# Reading a Binder Interface on a Translation Initiation Factor

Target sequence: MMIRLIMQGGRRKPLASASGGTTSSSSEKGKDKVRVMLESKGRRGKQVTCISGLSLSLAELDNLASRLKQSCGTGGTVKDGRIEIQGDNCDRVLSVLAELGYNAKRAGAPSKRR

Starting binder, the first template: SPISEEQMEKLAEKVLKLKEEGLAKAKDEGDKGMIENKMRMFAEIESKEEFIEWIENLLDNMEMNFDLSDEEYDKKFDEFKKILQ

Backbone model:
Amino acid sequence: MMIRLIMQGGRRKPLASASGGTTSSSSEKGKDKVRVMLESKGRRGKQVTCISGLSLSLAELDNLASRLKQSCGTGGTVKDGRIEIQGDNCDRVLSVLAELGYNAKRAGAPSKRR
Amino acid sequence: SPISEEQMEKLAEKVLKLKEEGLAKAKDEGDKGMIENKMRMFAEIESKEEFIEWIENLLDNMEMNFDLSDEEYDKKFDEFKKILQ
Repeated sequence: MMIRLIMQGGRRKPLASASGGTTSSSSEKGKDKVRVMLESKGRRGKQVTCISGLSLSLAELDNLASRLKQSCGTGGTVKDGRIEIQGDNCDRVLSVLAELGYNAKRAGAPSKRR
Repeated sequence: SPISEEQMEKLAEKVLKLKEEGLAKAKDEGDKGMIENKMRMFAEIESKEEFIEWIENLLDNMEMNFDLSDEEYDKKFDEFKKILQ
């Protein structure tokens, strides 16, 4: 069960080694400027939660999209290097991204009501 | 307004076909999870109003994930509405 590995505190971080002699080009999720924005799409104007600014391969994007769909209980797709999740799921998406180590912020909107 | 037993049988038959279509088109565990979640929600539906909201939401998600055409969406939706009349 993956929960036990997660509860170990994740001290498998290889970053304890001093890799200062190499460029710090290792993919660290907190360095991405990830934006989560609500958009309207389609002939019915249905809402879609868009996630952009991810520095991920297509395979990694597909995996993240799959996890977001599962967490939100809704549909979604990967398009043009972005993840789209059906409906207004900005809060849930921000929560999941934060759990995964991303510094994601909601774009273009004032703080939501309630 | 409540759904009759005869209407529920017809709805369930068509909902099962949508489930099978969605699972056959699923590309990953997220798609499968979405379909399975919607089916669990269907089991708790008791009114026509609840069913209409639910089927619209399911079809919207299938349209996004599986590229349903407008014509295919409308056809599926109208078939369900006809059962509820």

The target is a translation initiation factor from the Cyanobacteriota/Melainabacteria group, and the chain shown may be one domain of it. The binder is an 85-residue minibinder. Every structure and every change in binding described here is computed by a model that scores predicted interfaces; nothing is measured.

The site joins three surfaces of the target. A basic stretch carries R43, R44 and K46. A strand surface includes V48, G76, T77, E84, I85 and Q86, with the loop G73, T74 and G75 beside it. A helix presents D62, S66, K69 and Q70. In the starting model, the binder's D28 and D31 form salt bridges with K69, and its E63, D70 and D74 pair with K46 or R43. Between these charged ends, the binder's N61, M64 and N65 lie along the glycine-rich loop and strand.

Each round tests substitutions on the current template, the best-ranked design so far. Try to answer each question before reading on.

## Helix 4 and the arginine pair

Round 1: K32L/I45V/Y73W changes helix 2, a loop and helix 4 of the binder. How does the triple substitution compare with the template?

Prediction: It ranks better and becomes the new template. Positions 32 and 45 have no steady target contact before or after. Y73 only brushes R43 and R44, whereas W73 packs against R44. The pose also shifts, so that D60 and E63 form salt bridges with R44 and D70 gains a backbone hydrogen bond to R43. The added pairing of opposite charges probably contributes, but the three substitutions are not separated.

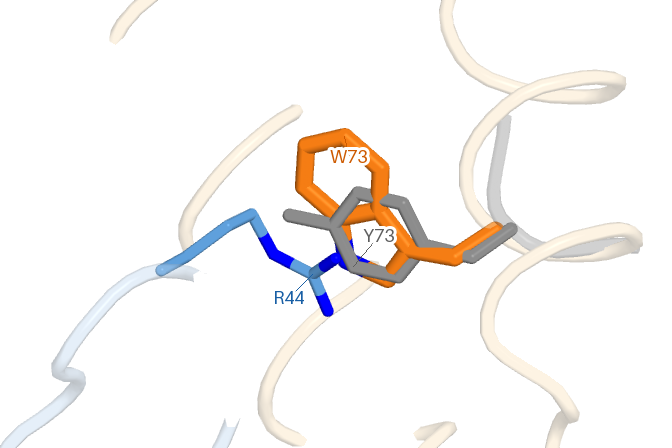
Close-up of Y73W by the target's R44, with the old side chain gray, the new one orange and target residues blue, and the old binder laid onto the new pose. Dashes in these pictures mark polar contacts in a single prediction; the text follows the consensus of the predictions, so the two can differ.

## Helix 3 along the glycine-rich strand

Round 2: A12D/N65S alters helix 1 and helix 3. Does a shorter polar side chain at 65, paired with an acid at 12, help or hurt?

Prediction: Predicted binding is greatly improved, and this pair is carried forward. A12 packs against the target's M2, a contact D12 gives up. N65 packs against G75 and its side chain hydrogen-bonds to the backbone of G76; S65 keeps that hydrogen bond without the packing. Nearby, M64 now packs against G75, while N61 shifts its packing from G75 to T74. Serine's smaller size may give its neighbors room, though the round doesn't isolate it.

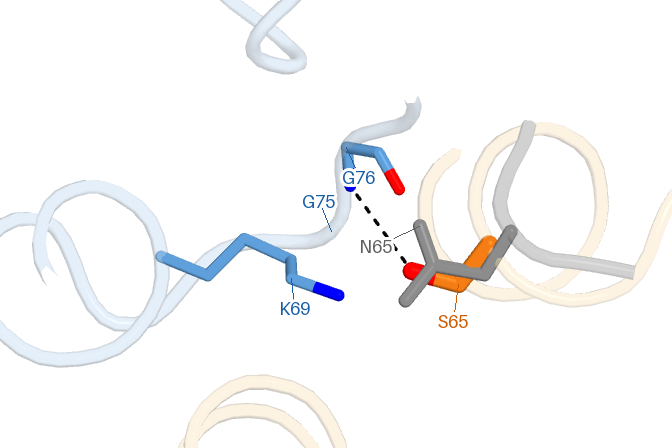
Close-up of N65S with the target's K69, G75 and G76.

Round 3: D60N/E63R removes two acids from helix 3 and adds a base. What follows beside the target's basic stretch?

Prediction: The pair is a poorer predicted binder, so the template stays. D60 packs against K46, while N60 packs against G45. E63 forms a salt bridge with K46; R63 instead packs against K46, hydrogen-bonds through its side chain to the backbone of G45 and sits near R43, a like charge. D70 gains a salt bridge with K46, but W73 loses its packing on R44. Placing positive charge among the target's own bases is a likely cost.

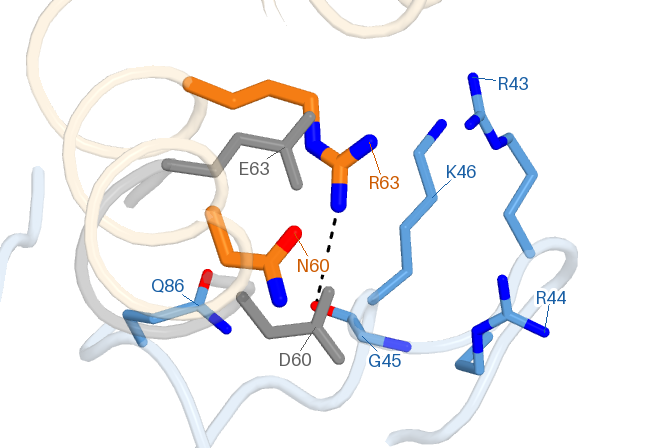
Close-up of D60N and E63R with the target's R43, R44, G45, K46 and Q86.

Round 4: N61D/D74N swaps an amide for an acid on helix 3 and does the reverse on helix 4. Does the exchange matter?

Prediction: Predicted binding is essentially unchanged, and the template is kept. N61 packs against T74 and Q86 and hydrogen-bonds through its side chain to the backbone of G75. D61 preserves all of this and also packs against G75. D74 gives up its salt bridge with R43 when it becomes N74, and D70 loses its backbone hydrogen bond to R43, while K38 gains a hydrogen bond to the backbone of G73. Aspartate is close to asparagine in size, which may be why it fits.

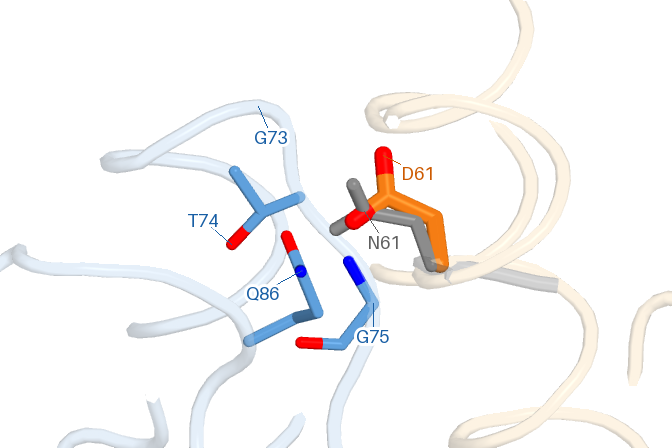
Close-up of N61D with the target's G73, T74, G75 and Q86, the old binder laid onto the new pose.

Round 5: N61Q/D74Q puts a longer amide at both of those positions. Is the extra length tolerated?

Prediction: This pair ranks far worse and is not carried forward. Q61 still packs against T74 and Q86 but loses the hydrogen bond to G75. D74 again loses its salt bridge with R43. M64 no longer packs against G75, and D70's backbone hydrogen bond to R43 disappears, although E63 gains a salt bridge with R43. Glutamine's extra length may suit position 61 poorly, since the previous round also loses the D74 contact without a penalty; even so, the two substitutions arrive together.

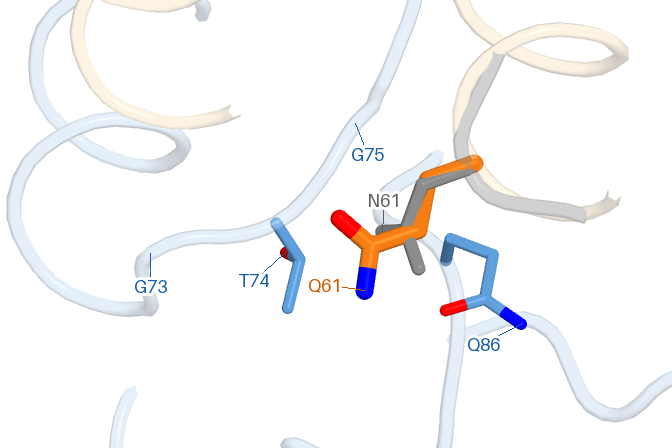
Close-up of N61Q with the target's G73, T74, G75 and Q86, the old binder laid onto the new pose.

## Helix 2 by Q70 and helix 3 by K46

Round 6: G33A/E63K adds a methyl group to helix 2 and reverses a charge on helix 3. Which way does the ranking move?

Prediction: The pair is a better predicted binder and becomes the template. G33 has no steady target contact, while A33 packs against Q70. E63 gives up its salt bridge with K46, and K63 holds no steady contact at all. D60 also stops packing against K46, and D70 loses its backbone hydrogen bond to R43. Alanine's added surface may help, but the contacts don't fully explain a gain that comes with these losses.

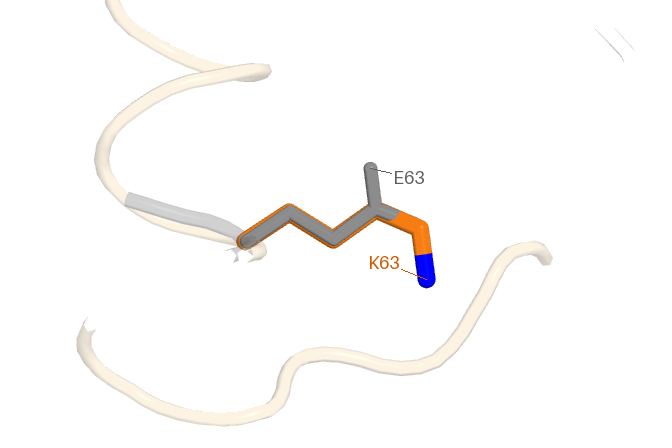
Close-up of E63K, with no target residue near enough to be drawn and the old binder laid onto the new pose.

Round 7: D12E/E20K alters two positions on helix 1. Does a longer acid, or a reversed charge, register?

Prediction: The ranking stays about level, and the template remains. Neither position has a steady target contact before or after the substitutions. With no contact at stake, a small effect is unsurprising.

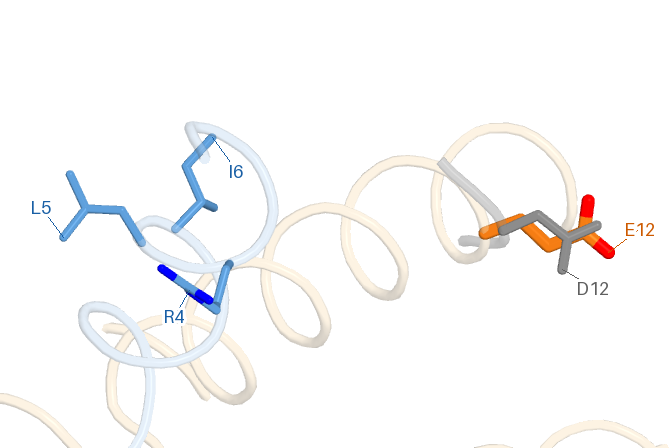
Close-up of D12E with the target's R4, L5 and I6.

Round 8: D60K/D70E reverses a charge on helix 3 and lengthens an acid on helix 4. Can the basic stretch accommodate both?

Prediction: The pair is predicted to impair binding severely, and the template stands. D60 forms a salt bridge with R44; K60 merely grazes Q86. D70 packs against R43 and pairs with it, whereas E70 pairs with R44 instead. The pose shifts, K63 comes near the like-charged K46, M64 loses its packing on T77 and D74 loses its salt bridge with R43. Lysine at 60 probably repels this basic surface, though the round alone can't separate it from D70E.

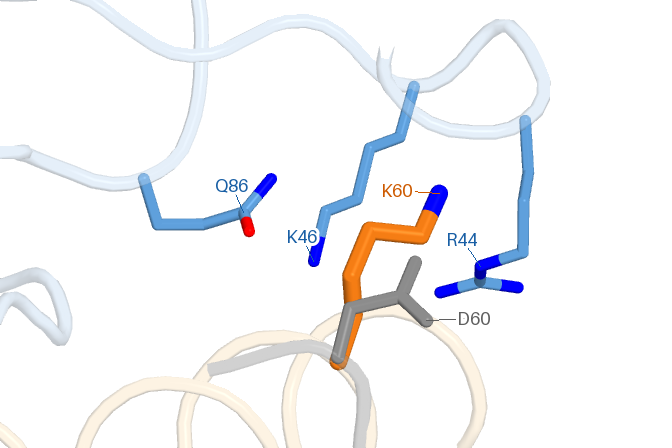
Close-up of D60K with the target's R44, K46 and Q86.

## Helix 2 beside K69, and helix 4 again

Round 9: E29Q/D31A/L32F makes three neighboring substitutions on helix 2. Is this end of the interface forgiving?

Prediction: The triple ranks far worse, leaving the template in place. Q29 packs against Q70 just as E29 does, and position 32 has no steady target contact either way. D31 loses its salt bridge with K69, as A31 makes only slight contact there. K27 moves away from K69, a like charge, and M64 loses its packing on T77. The missing acid at 31 is a plausible cause, but it is not tested alone.

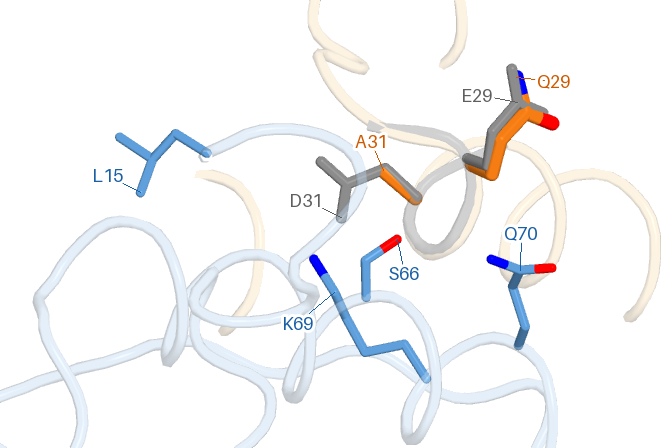
Close-up of E29Q and D31A with the target's L15, S66, K69 and Q70.

Round 10: A26S/D70E pairs a small polar residue in the loop before helix 2 with the longer acid on helix 4. What changes?

Prediction: Predicted binding holds steady, and the template is retained. Position 26 has no steady contact before or after. E70 keeps D70's packing and salt bridge with R43 and adds a salt bridge with R44. D60 gains packing and a salt bridge with K46, while E56 loses its salt bridge with R44. Retaining a negative charge at 70 probably explains the tolerance. It also makes D60K the likelier source of the damage in round 8.

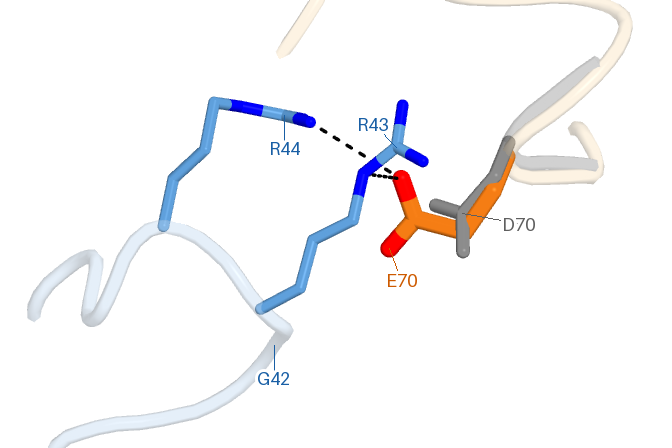
Close-up of D70E with the target's G42, R43 and R44.

## M64 on the strand surface

Round 11: D28M/M64L changes the loop before helix 2 and the middle of helix 3. Can one hydrophobic residue stand in for another at 64 while an acid is lost at 28?

Prediction: The pair is a much poorer predicted binder, and the template stays. D28 packs against S66 and forms a salt bridge with K69; M28 packs against both but has no charge to offer. M64 packs against V48, G75, G76, T77, E84, I85 and Q86, of which L64 keeps only G76, T77 and Q86. The pose shifts, and K27 moves away from K69. Leucine's shorter side chain may cover less of the strand, but the lost charge at 28 could matter as well.

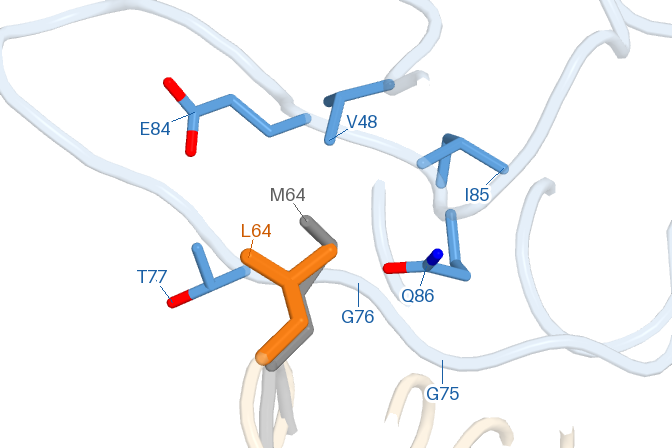
Close-up of M64L with the target's V48, G75, G76, T77, E84, I85 and Q86.

Round 12: L32K/W73Y restores the starting residues at two positions. Does the ranking fall back?

Prediction: It ranks about the same, and the template is kept. Position 32 has no steady target contact with either residue. Y73 packs against R44 as W73 does. D60 gains packing and a salt bridge with K46, while M64 loses its packing on T77. Both residues at 73 are aromatic, which may be why they are interchangeable here.

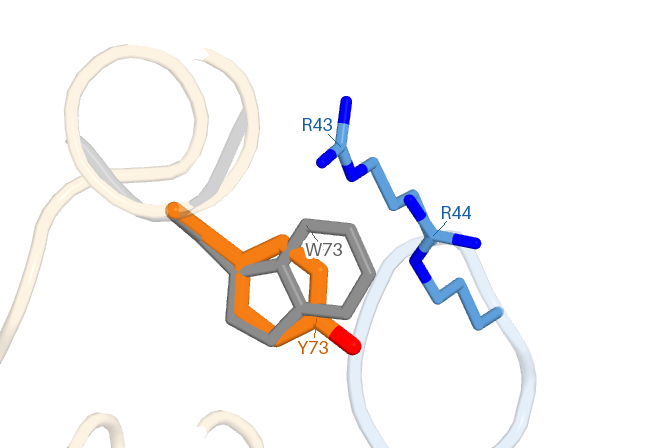
Close-up of W73Y with the target's R43 and R44.

Round 13: M64F/W73Y puts an aromatic ring in the middle of helix 3 and repeats the tyrosine on helix 4. Does the ring suit the strand?

Prediction: Predicted binding is sharply reduced, so the template stands. F64 still packs against V48, G76, T77 and E84 but loses G75, I85 and Q86. Y73 packs against R43 instead of R44, D70 loses its packing on R43, and D60 gains a salt bridge with K46. Because W73Y is tolerated in the previous round, M64F is the likelier cause; a rigid ring may fit less well than flexible methionine.

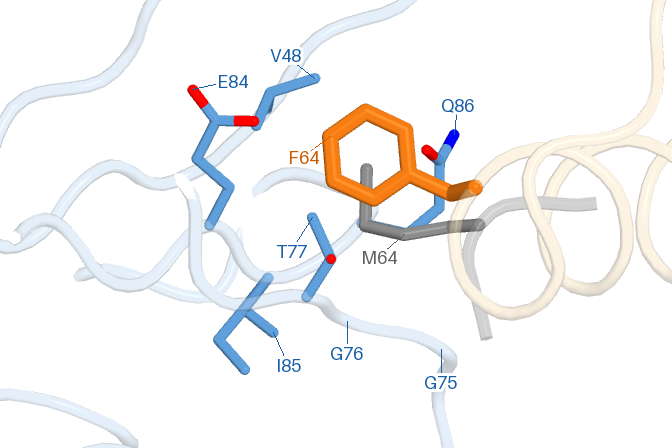
Close-up of M64F with the target's V48, G75, G76, T77, E84, I85 and Q86.

## The start of helix 2 and the loop before it

Round 14: D12T/E29D changes helix 1 and shortens an acid on helix 2. Does the shorter reach matter?

Prediction: Predicted binding is unchanged to any useful degree, and the template remains. T12, like D12, has no steady target contact. D29 packs against Q70 as E29 does. The preserved contact fits the flat result.

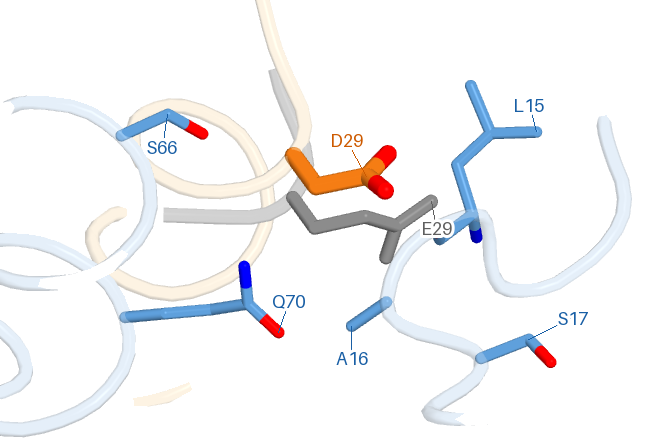
Close-up of E29D with the target's L15, A16, S17, S66 and Q70.

Round 15: D28Q/E56L neutralizes an acid in the loop and another on helix 3. Can the interface spare them?

Prediction: The pair ranks far worse and is set aside. D28 loses its packing on S66 and its salt bridge with K69, and Q28 makes no steady contact. E56 loses its salt bridge with R44, and L56 finds no replacement. The pose shifts, K27 moves away from K69 and M64 loses its packing on G75. Removing two acids that face basic residues is probably costly, although their shares are unknown.

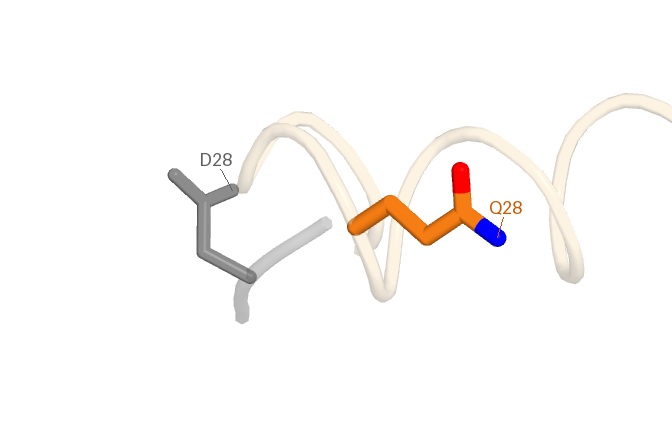
Close-up of D28Q, with no target residue near enough to be drawn and the old binder laid onto the new pose.

Round 16: K27F/F42D removes a base from the loop and places an acid on helix 2. Is easing the like-charge approach of K27 to K69 enough to help?

Prediction: The pair is expected to hurt binding badly, and the template stays. F42 has no steady target contact in the template. The model finds no trustworthy placement for the variant, so new contacts can't be compared and the contacts don't explain the result.

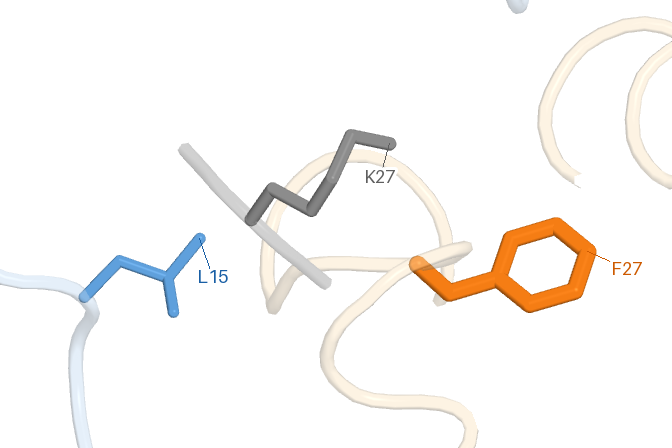
Close-up of K27F with the target's L15, the variant laid onto the earlier design's pose.

Round 17: D12A/E29N restores alanine on helix 1 and places a neutral amide on helix 2. Is the charge at 29 needed?

Prediction: The ranking barely moves, and the template is retained. A12 packs against M2, and A43 gains packing on M7. E29's packing on Q70 weakens to light contact between N29 and L15, S66 and Q70. The new contacts may offset the weakened one.

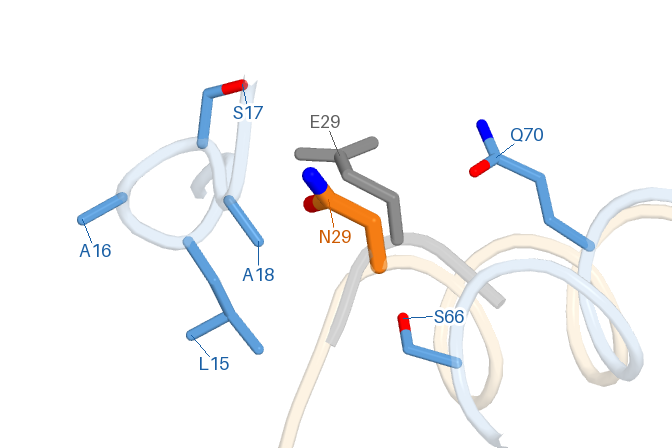
Close-up of E29N with the target's L15, A16, S17, A18, S66 and Q70.

Round 18: A26D/E29L adds an acid to the loop and a hydrophobic side chain to helix 2. Does position 29 accept leucine?

Prediction: The pair ranks far worse, and the template is unchanged. Position 26 has no steady contact in the template, while E29 packs against Q70. Again the model offers no reliable pose, so the lost contacts can't be traced. Leucine may suit this polar spot poorly, but A26D could equally be responsible.

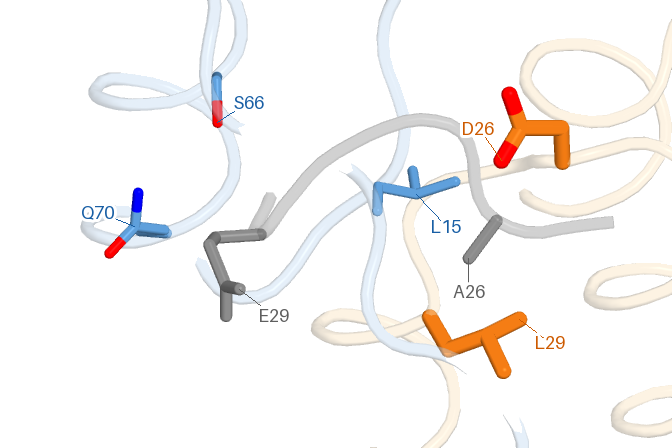
Close-up of A26D and E29L with the target's L15, S66 and Q70, the variant laid onto the earlier design's pose.

## What this site asks of a binder

The best-ranked design overall is the template set in round 6, which carries K32L/I45V/Y73W, A12D/N65S and G33A/E63K. It ranks far better than the starting binder.

Best-ranked binder: SPISEEQMEKLDEKVLKLKEEGLAKAKDEGDLAMIENKMRMFAEVESKEEFIEWIENLLDNMKMSFDLSDEEWDKKFDEFKKILQ

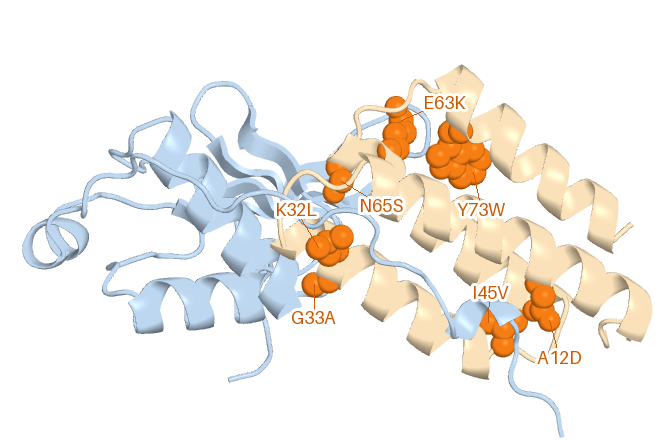
The whole final complex, with the target pale blue, the binder pale orange and the side chains that differ from the start shown as orange spheres.

The predictions favor acids facing the target's bases. D28 and D31 pair with K69, D60 and E56 with R44, and D70 and D74 with R43. Either acid serves at 70, and D74 can become asparagine alongside N61D. Replacing D60 with a neutral or basic residue ranks worse both times, always with a partner. Losses at 28, 31 and 56 also come in combinations, so their separate weights remain open.

On the strand, the predictions favor methionine at 64: leucine and phenylalanine both accompany large losses. Position 61 wants a short side chain that can hydrogen-bond to the backbone of G75, as asparagine and aspartate do; glutamine looks too long. Serine at 65 keeps the hydrogen bond to G76 and arrives with a large gain. At 73, tryptophan and tyrosine both serve.

Alanine at 33 reaches Q70, and short polar residues are tolerated at 29. Position 63 doesn't need its salt bridge with K46; lysine there arrives with a gain, arginine with a loss, each beside another substitution. Position 12 is permissive. What the predictions advise against is positive charge at 60, a replaced methionine at 64, and the pairs K27F/F42D and A26D/E29L, whose poses are unreliable.